User: The target is a YopX protein domain-containing protein from Chlamydiia, possibly just one domain: MNITHYTGYFHDGTLLKIDHRDNRIVFTLESAEVDPLEIGDKSILSQSNTLFGKLHLNEIKSIKVDPQPCKKMLCKTHDSGEILDLEVSSGKIFLLISWADYPPKPETNDVSSIEIEAEHIYWENMPSAKGYKFRR

My starting nanobody, numbered sequentially along the chain, is: QVKLEESGGGLVQAGRSLRLSCAASEHLLRIFLMGWFRQAPGKERESVAVIIIRIGETSYADSVKGRFTISRDNAKKTLYLQMNSLKPEDTAVYYCAALKRPRREFDSWGQGTQVTVSS

This is the structural model for those sequences.
Amino acid sequence: MNITHYTGYFHDGTLLKIDHRDNRIVFTLESAEVDPLEIGDKSILSQSNTLFGKLHLNEIKSIKVDPQPCKKMLCKTHDSGEILDLEVSSGKIFLLISWADYPPKPETNDVSSIEIEAEHIYWENMPSAKGYKFRR
Amino acid sequence: QVKLEESGGGLVQAGRSLRLSCAASEHLLRIFLMGWFRQAPGKERESVAVIIIRIGETSYADSVKGRFTISRDNAKKTLYLQMNSLKPEDTAVYYCAALKRPRREFDSWGQGTQVTVSS
């Protein structure tokens, strides 16, 4: 699935998780609710009619976080983020995030622009993910 | 709005355990965040625990860390709060809350269930 054709659905979506290890970043993202009639293949949508999955960035070349530059490992410092804009091109992504924290944490109004250059960028679509791992 | 109904409250001796349940009117994967709040007489309502439903990430108030566990069963439309090692200070009305979209304020609340912890 080529995510560049679907990035518009991520406006008002959610940044759920950031995993940054070594030279690799993975964003767990969920789109806003999609009208199934706008999608030719309904099987790409989750039970909630969203695009849910992971954006993989391998062999990171640069990371810019504005207005607060992040010089080290990129990490999620807030509970979640609303995606205001997502752009994906060959070798580059841009994310504009309005951060959110939930009780017991105090509220936040932080906004970040995240720009990453990487050698390989691809989307892992996860429409069948349950989002919960029940332990016995 | 999601309809929420708590159960499992009651009178319990200090040091014992209690499990609260919250029934939701829809499948939990349609809800972004759920949580438990509590309000003791004469005090402001406070957060106890929250969970991001899609990914299972949890957060707890310092006063309950290590004693309370939030969990859910998405298919059963049920949120839980396991309360161990209860103290008299845990006496409160406990509320289930839900937030359908990432926002600052929870938009659905249950009616509350009373938990009373005796010495």

Where does it sit?

Advisor: It covers target strands bearing Thr14, Leu16, Glu30 and Phe52, along with nearby loops, including the stretch from Asp101 to Glu107. All structures and binding outcomes here come from computed models of the complex, not from measurements.

User: What happens with Leu29Val, Ile55Phe and Arg103Leu in the nanobody?

Advisor: The calculation disfavors this mutant. In the parent sequence, Ile55 in CDR2 rests on target Leu16, while Leu29 and Arg103 only graze the target. The mutant has no reliable placement, and no single mutation can be blamed.

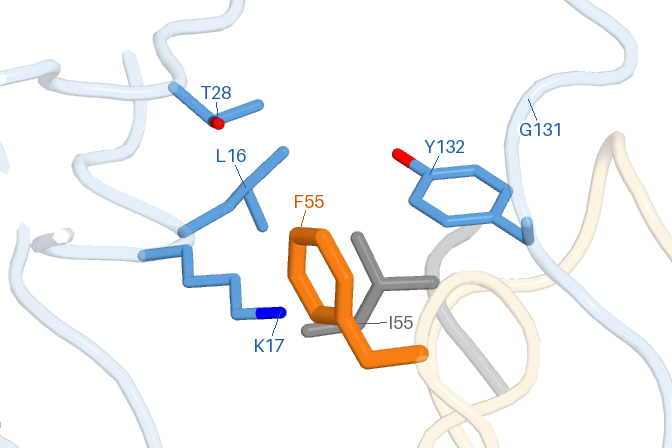
Ile55Phe near target Leu16 and Tyr132, with the old side chain gray, the new one orange and target residues blue. These views use one predicted model apiece and draw its polar contacts as dashes; the description keeps to bonds found in a majority of the models.

User: And Glu57Gln, in CDR2?

Advisor: It is strongly favored and becomes the parent sequence. Glu57 only brushes target Lys17, whereas Gln57 hydrogen-bonds to target Lys76 and Asp79. A neutral amide can partner both charges, and probably avoids repelling Asp79. Binder Ile52 also settles against Asp79, and binder Arg54 gains a hydrogen bond to target Ser46.

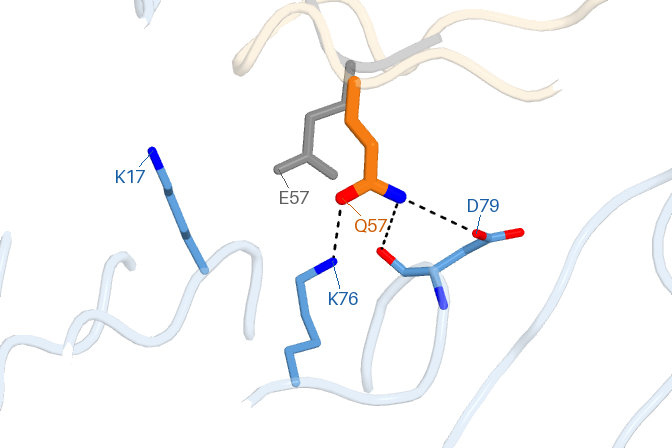
Glu57Gln with target Lys17, Lys76 and Asp79.

User: What about Arg101His, in CDR3?

Advisor: This one is disfavored. Arg101 forms a salt bridge with target Glu33, but histidine, shorter and mostly neutral, holds no lasting contact. Losing that charge pair may explain the result.

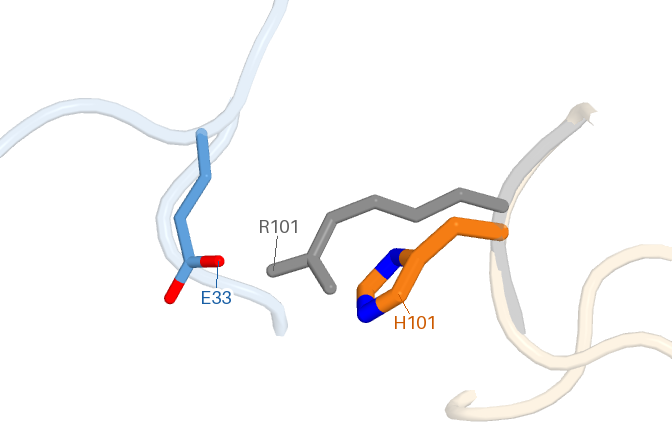
Arg101His with target Glu33.

User: Leu33Tyr, Ile55Arg and Ser59Asn together?

Advisor: The calculation heavily disfavors them. Binder Leu33 normally lies against target Tyr102 and Ile55 against target Leu16 and Tyr132, while Ser59 hardly makes contact. No dependable complex emerges, perhaps because polar groups intrude on those hydrophobic contacts.

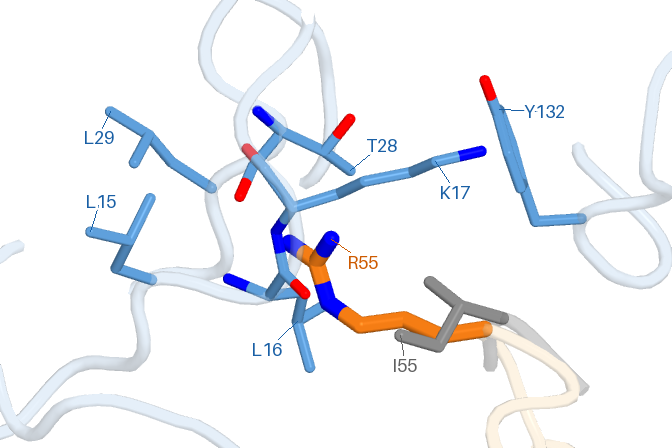
Ile55Arg, overlaid on the parent's pose, near target Leu16 and Tyr132.

User: How about Ile52Thr, Arg54His and Arg104His?

Advisor: They are strongly disfavored. Besides Ile52's packing, the mutant gives up two well-connected arginines. Binder Arg54 lies along target Leu16 and Phe52 and pairs with Glu30, and binder Arg104 hydrogen-bonds to the backbone of target Asp101 and Lys105. Histidine probably lacks the reach, but the placement is uncertain and the effects are inseparable.

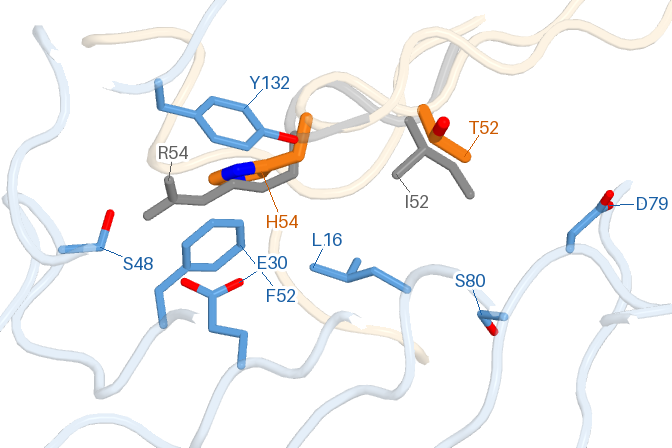
Arg54His and Ile52Thr near target Leu16, Glu30, Phe52 and Asp79.

User: Ile52Asp alone?

Advisor: It is disfavored by a wide margin. Ile52 packs against target Asp79, so aspartate would likely put two negative charges together. The model finds no convincing arrangement.

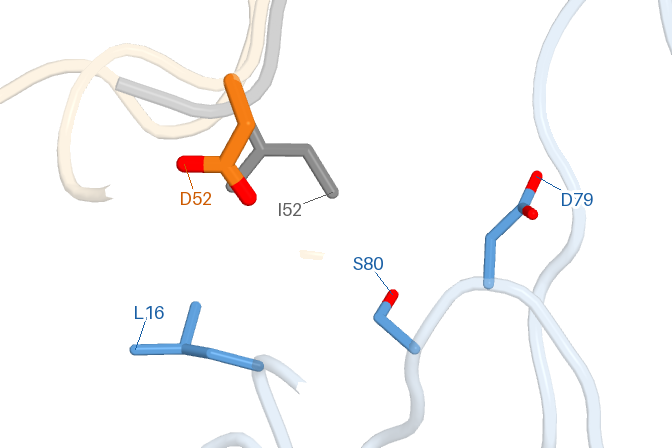
Ile52Asp near target Leu16, Asp79 and Ser80.

User: And Ile55Phe by itself?

Advisor: The calculation strongly disfavors it. The ring keeps target Leu16 and reaches Lys17 and Thr28, but leaves Tyr132. The nanobody shifts, and its Arg54 loses target Leu16, Glu30 and Ser46. The extra bulk seems to displace a valuable neighbor.

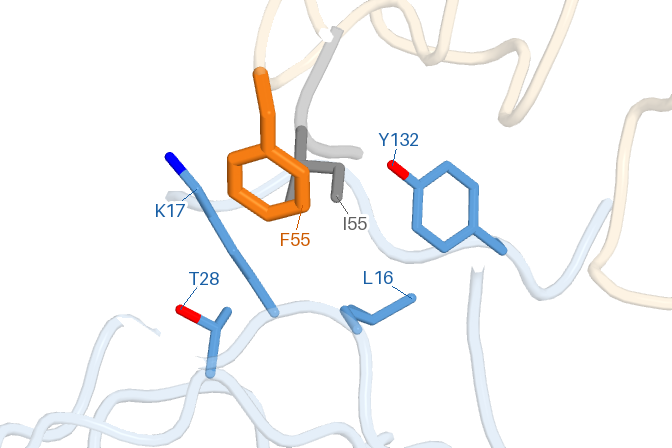
Ile55Phe with target Leu16, Lys17, Thr28 and Tyr132.

User: What does Ile52Lys do?

Advisor: It is heavily disfavored. Lysine could in principle pair with target Asp79, yet no reliable complex forms in the model. Since both charges fare badly, position 52 appears to need compact, nonpolar packing.

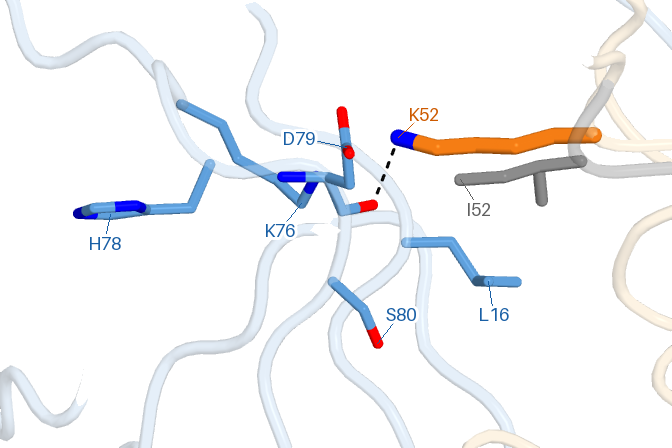
Ile52Lys near target Lys76, His78 and Asp79.

User: His27Thr, Ile55Leu and Arg104Tyr?

Advisor: This combination is strongly disfavored too. Binder position 27 loses its faint touch on target Gln47, and Leu55 keeps target Leu16 but trades Tyr132 for Lys17. Tyr104 lies on target Glu107 without arginine's backbone hydrogen bonds. The nanobody moves, pulling its Phe32 off target Tyr102, though which mutation drives this is unclear.

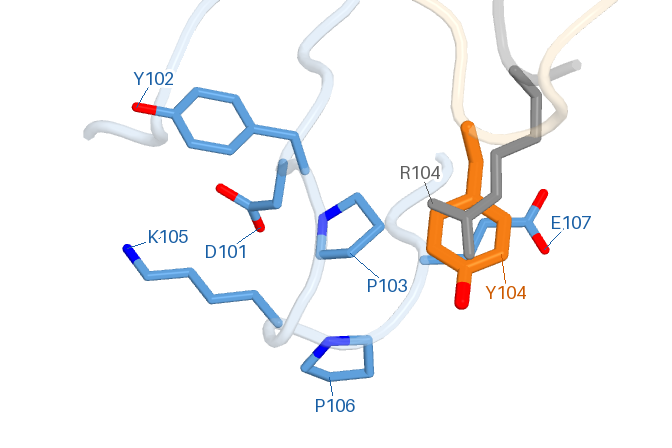
Arg104Tyr with target Asp101, Lys105 and Glu107.

User: Arg104Trp on its own?

Advisor: The calculation disfavors it sharply. Tryptophan covers target Tyr102, Pro103, Pro106 and Glu107 and keeps the backbone bond to Lys105, but loses the one to Asp101. Binder Ile52 and Gln57 also let go of target Asp79. Broader packing apparently cannot replace a flexible, positive hydrogen-bond donor.

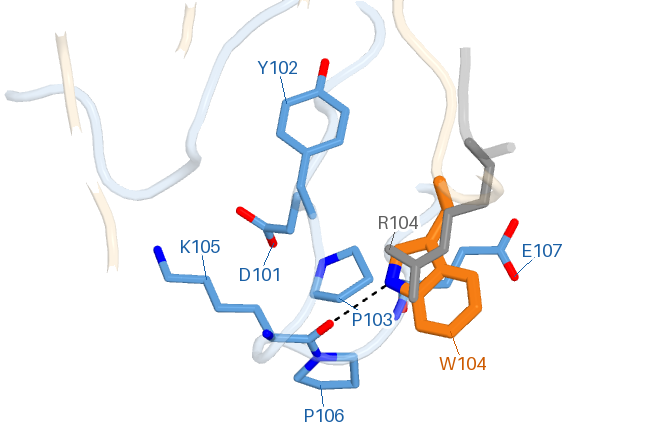
Arg104Trp with the target loop from Asp101 to Glu107.

User: What about Arg30Leu, Ser59Asp and Arg103Ser?

Advisor: The trio is favored and carries forward. In CDR1, Leu30 packs against target Ser48, replacing arginine's hydrogen bond to the Gln47 backbone. Asp59 rests on target Pro104, although near the like-charged Asp79, and Ser103 remains peripheral. Binder Phe37 and Phe106 gain contact with target Pro103. Added packing may help, but no mutation can take individual credit.

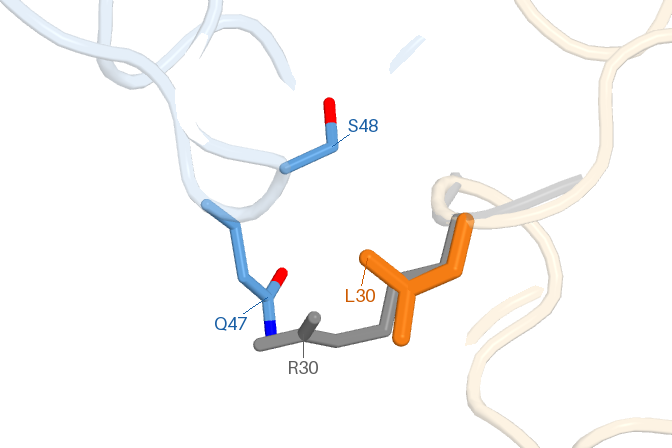
Arg30Leu with target Gln47 and Ser48.

User: Phe106Leu, in CDR3?

Advisor: That mutant is strongly disfavored. Phe106 sits against target Pro103, and leucine makes no steady contact. Aromatic rings pack well on proline, though this one may also support the nanobody's own loop.

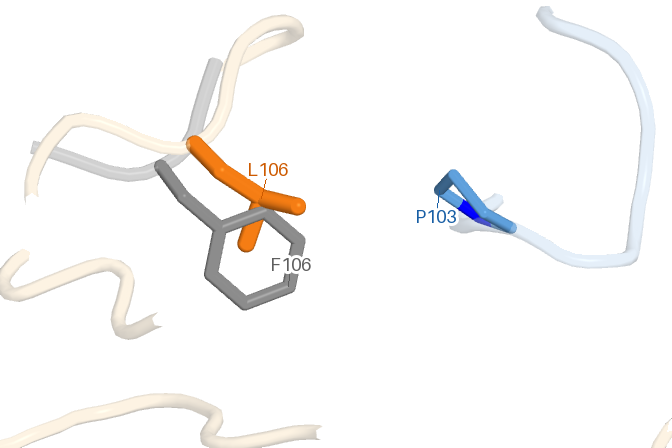
Phe106Leu with target Pro103.

User: And Ile55Trp?

Advisor: It is disfavored by a large margin. Isoleucine's contact with target Leu16 gives way to an uncertain placement. As with phenylalanine, the ring is probably too large.

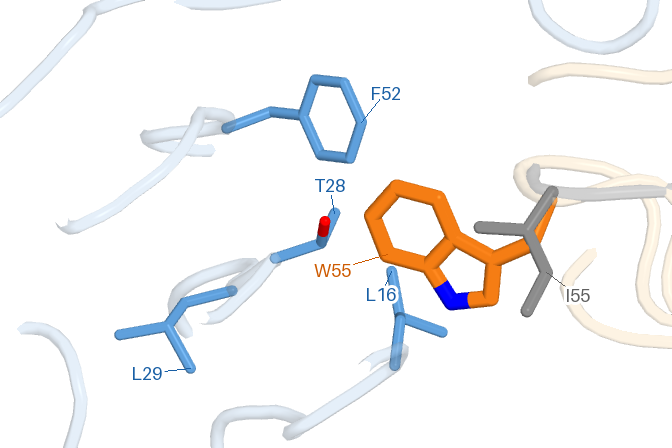
Ile55Trp, overlaid on the parent's pose, near target Leu16, Thr28 and Phe52.

User: Phe32Tyr, Ile53His and Arg104Tyr?

Advisor: The calculation strongly disfavors the set. In the parent sequence, Phe32 packs on target Tyr102, Ile53 skims target Tyr132, and Arg104 now forms a salt bridge with target Glu107. Tyrosine cannot supply that charge, but without a trustworthy pose the cause stays open.

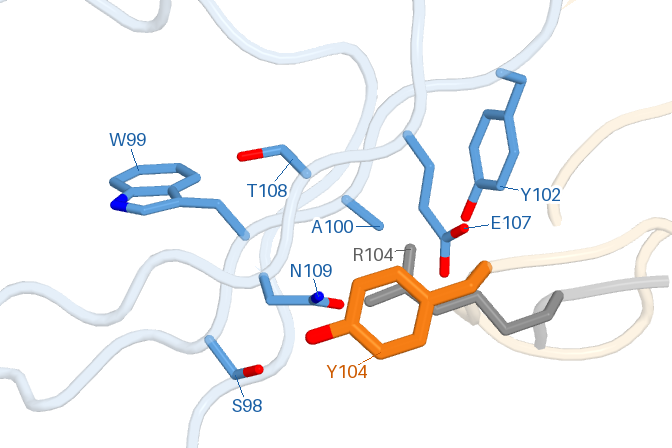
Arg104Tyr near target Tyr102, Glu107 and Asn109.

User: Phe32Arg, in CDR1?

Advisor: It is heavily disfavored. Phe32 meets the ring of target Tyr102, and with arginine the model settles on no clear complex. This spot seems to prefer an uncharged ring.

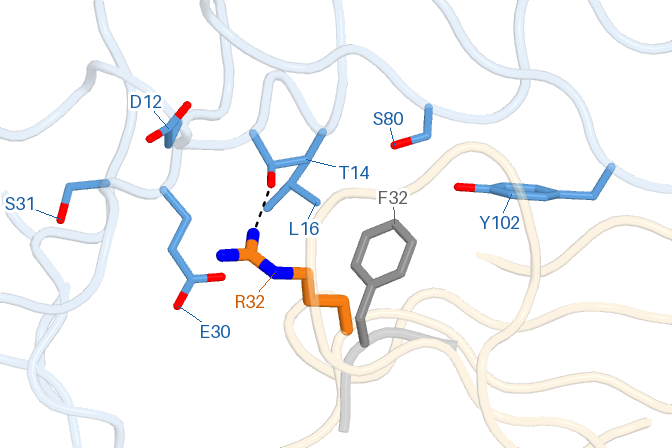
Phe32Arg near target Thr14, Leu16 and Tyr102.

User: How does Leu99Thr, in CDR3, fare?

Advisor: The calculation favors it, making it the parent sequence. Threonine gives up leucine's contact with target Tyr102, and binder Phe37 and Phe106 leave target Pro103. Meanwhile, binder Arg104 trades its salt bridge for renewed backbone bonds to target Asp101 and Lys105. The smaller residue may let CDR3 settle differently, but the contacts do not fully explain the gain.

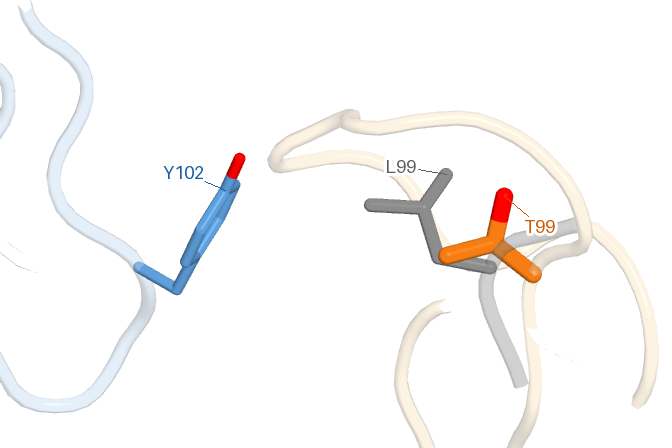
Leu99Thr with target Tyr102.

User: Arg54Gln, in CDR2?

Advisor: It is disfavored. Glutamine touches only target Lys130, giving up the packing on Leu16 and Phe52, the salt bridge to Glu30 and the hydrogen bond to Ser46. Arginine's long stem and charged tip both seem useful.

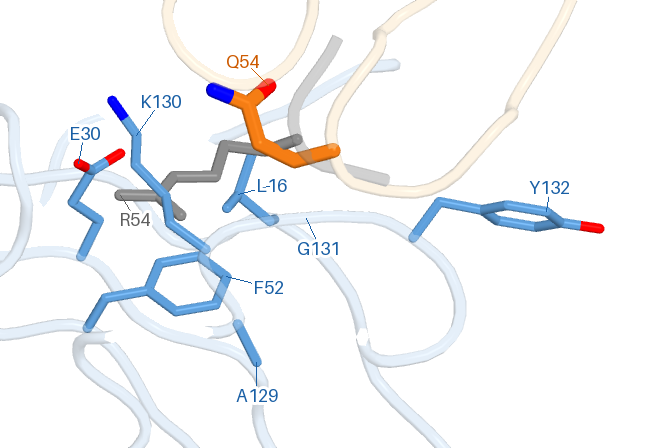
Arg54Gln with target Leu16, Glu30, Phe52 and Lys130.

User: And Gln57Lys?

Advisor: This mutant is strongly disfavored by the calculation. Lysine bonds to the backbone of target His78 and Asp79 but loses Lys76, which it may repel. Unlike glutamine, its side chain cannot accept a hydrogen bond.

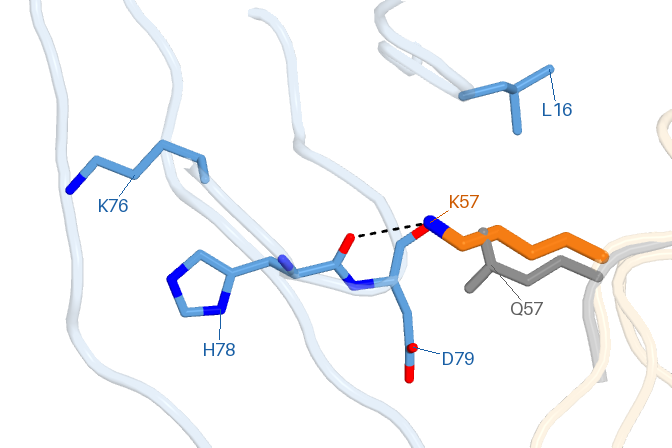
Gln57Lys with target Lys76, His78 and Asp79.

User: Which design comes out best overall?

Advisor: The one carrying Arg30Leu, Glu57Gln, Ser59Asp, Leu99Thr and Arg103Ser: QVKLEESGGGLVQAGRSLRLSCAASEHLLLIFLMGWFRQAPGKERESVAVIIIRIGQTDYADSVKGRFTISRDNAKKTLYLQMNSLKPEDTAVYYCAATKRPSREFDSWGQGTQVTVSS

The calculation strongly favors it over the start, and its predicted interface is confident.

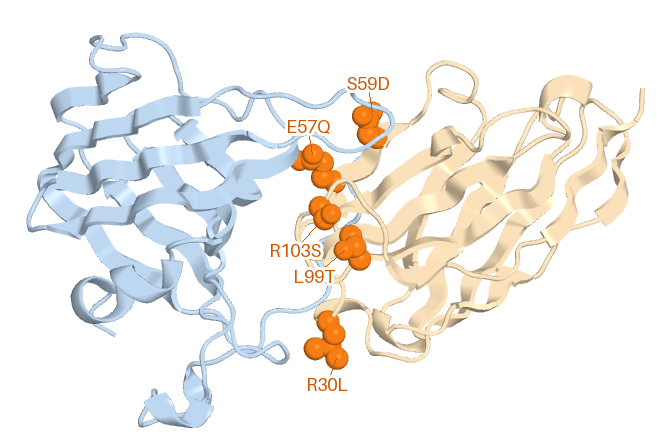
The final complex, target pale blue and binder pale orange, with side chains that differ from the start as orange spheres.

User: So what does this target want from a binder?

Advisor: In CDR2, the predictions favor a neutral amide at 57 linking target Lys76 and Asp79, and arginine at 54 crossing target Leu16 and Phe52 to reach Glu30. Isoleucines suit 52 and 55, against target Asp79 and Leu16 respectively.

Along the target's Asp101 to Glu107 loop, they favor binder Phe32 on Tyr102, with Leu33 beside it, and binder Arg104 donating backbone hydrogen bonds. In CDR3, threonine is preferred to leucine at 99. Arg101 and Phe106 look worth keeping, although neither is among the final design's main contacts. Leu30, Asp59 and Ser103 are supported only as a group.

The predictions argue against either charge at binder positions 52 and 57, arginine at 32, large rings at 55, and replacing Arg54 or Arg104, even with a side chain that touches more of the target.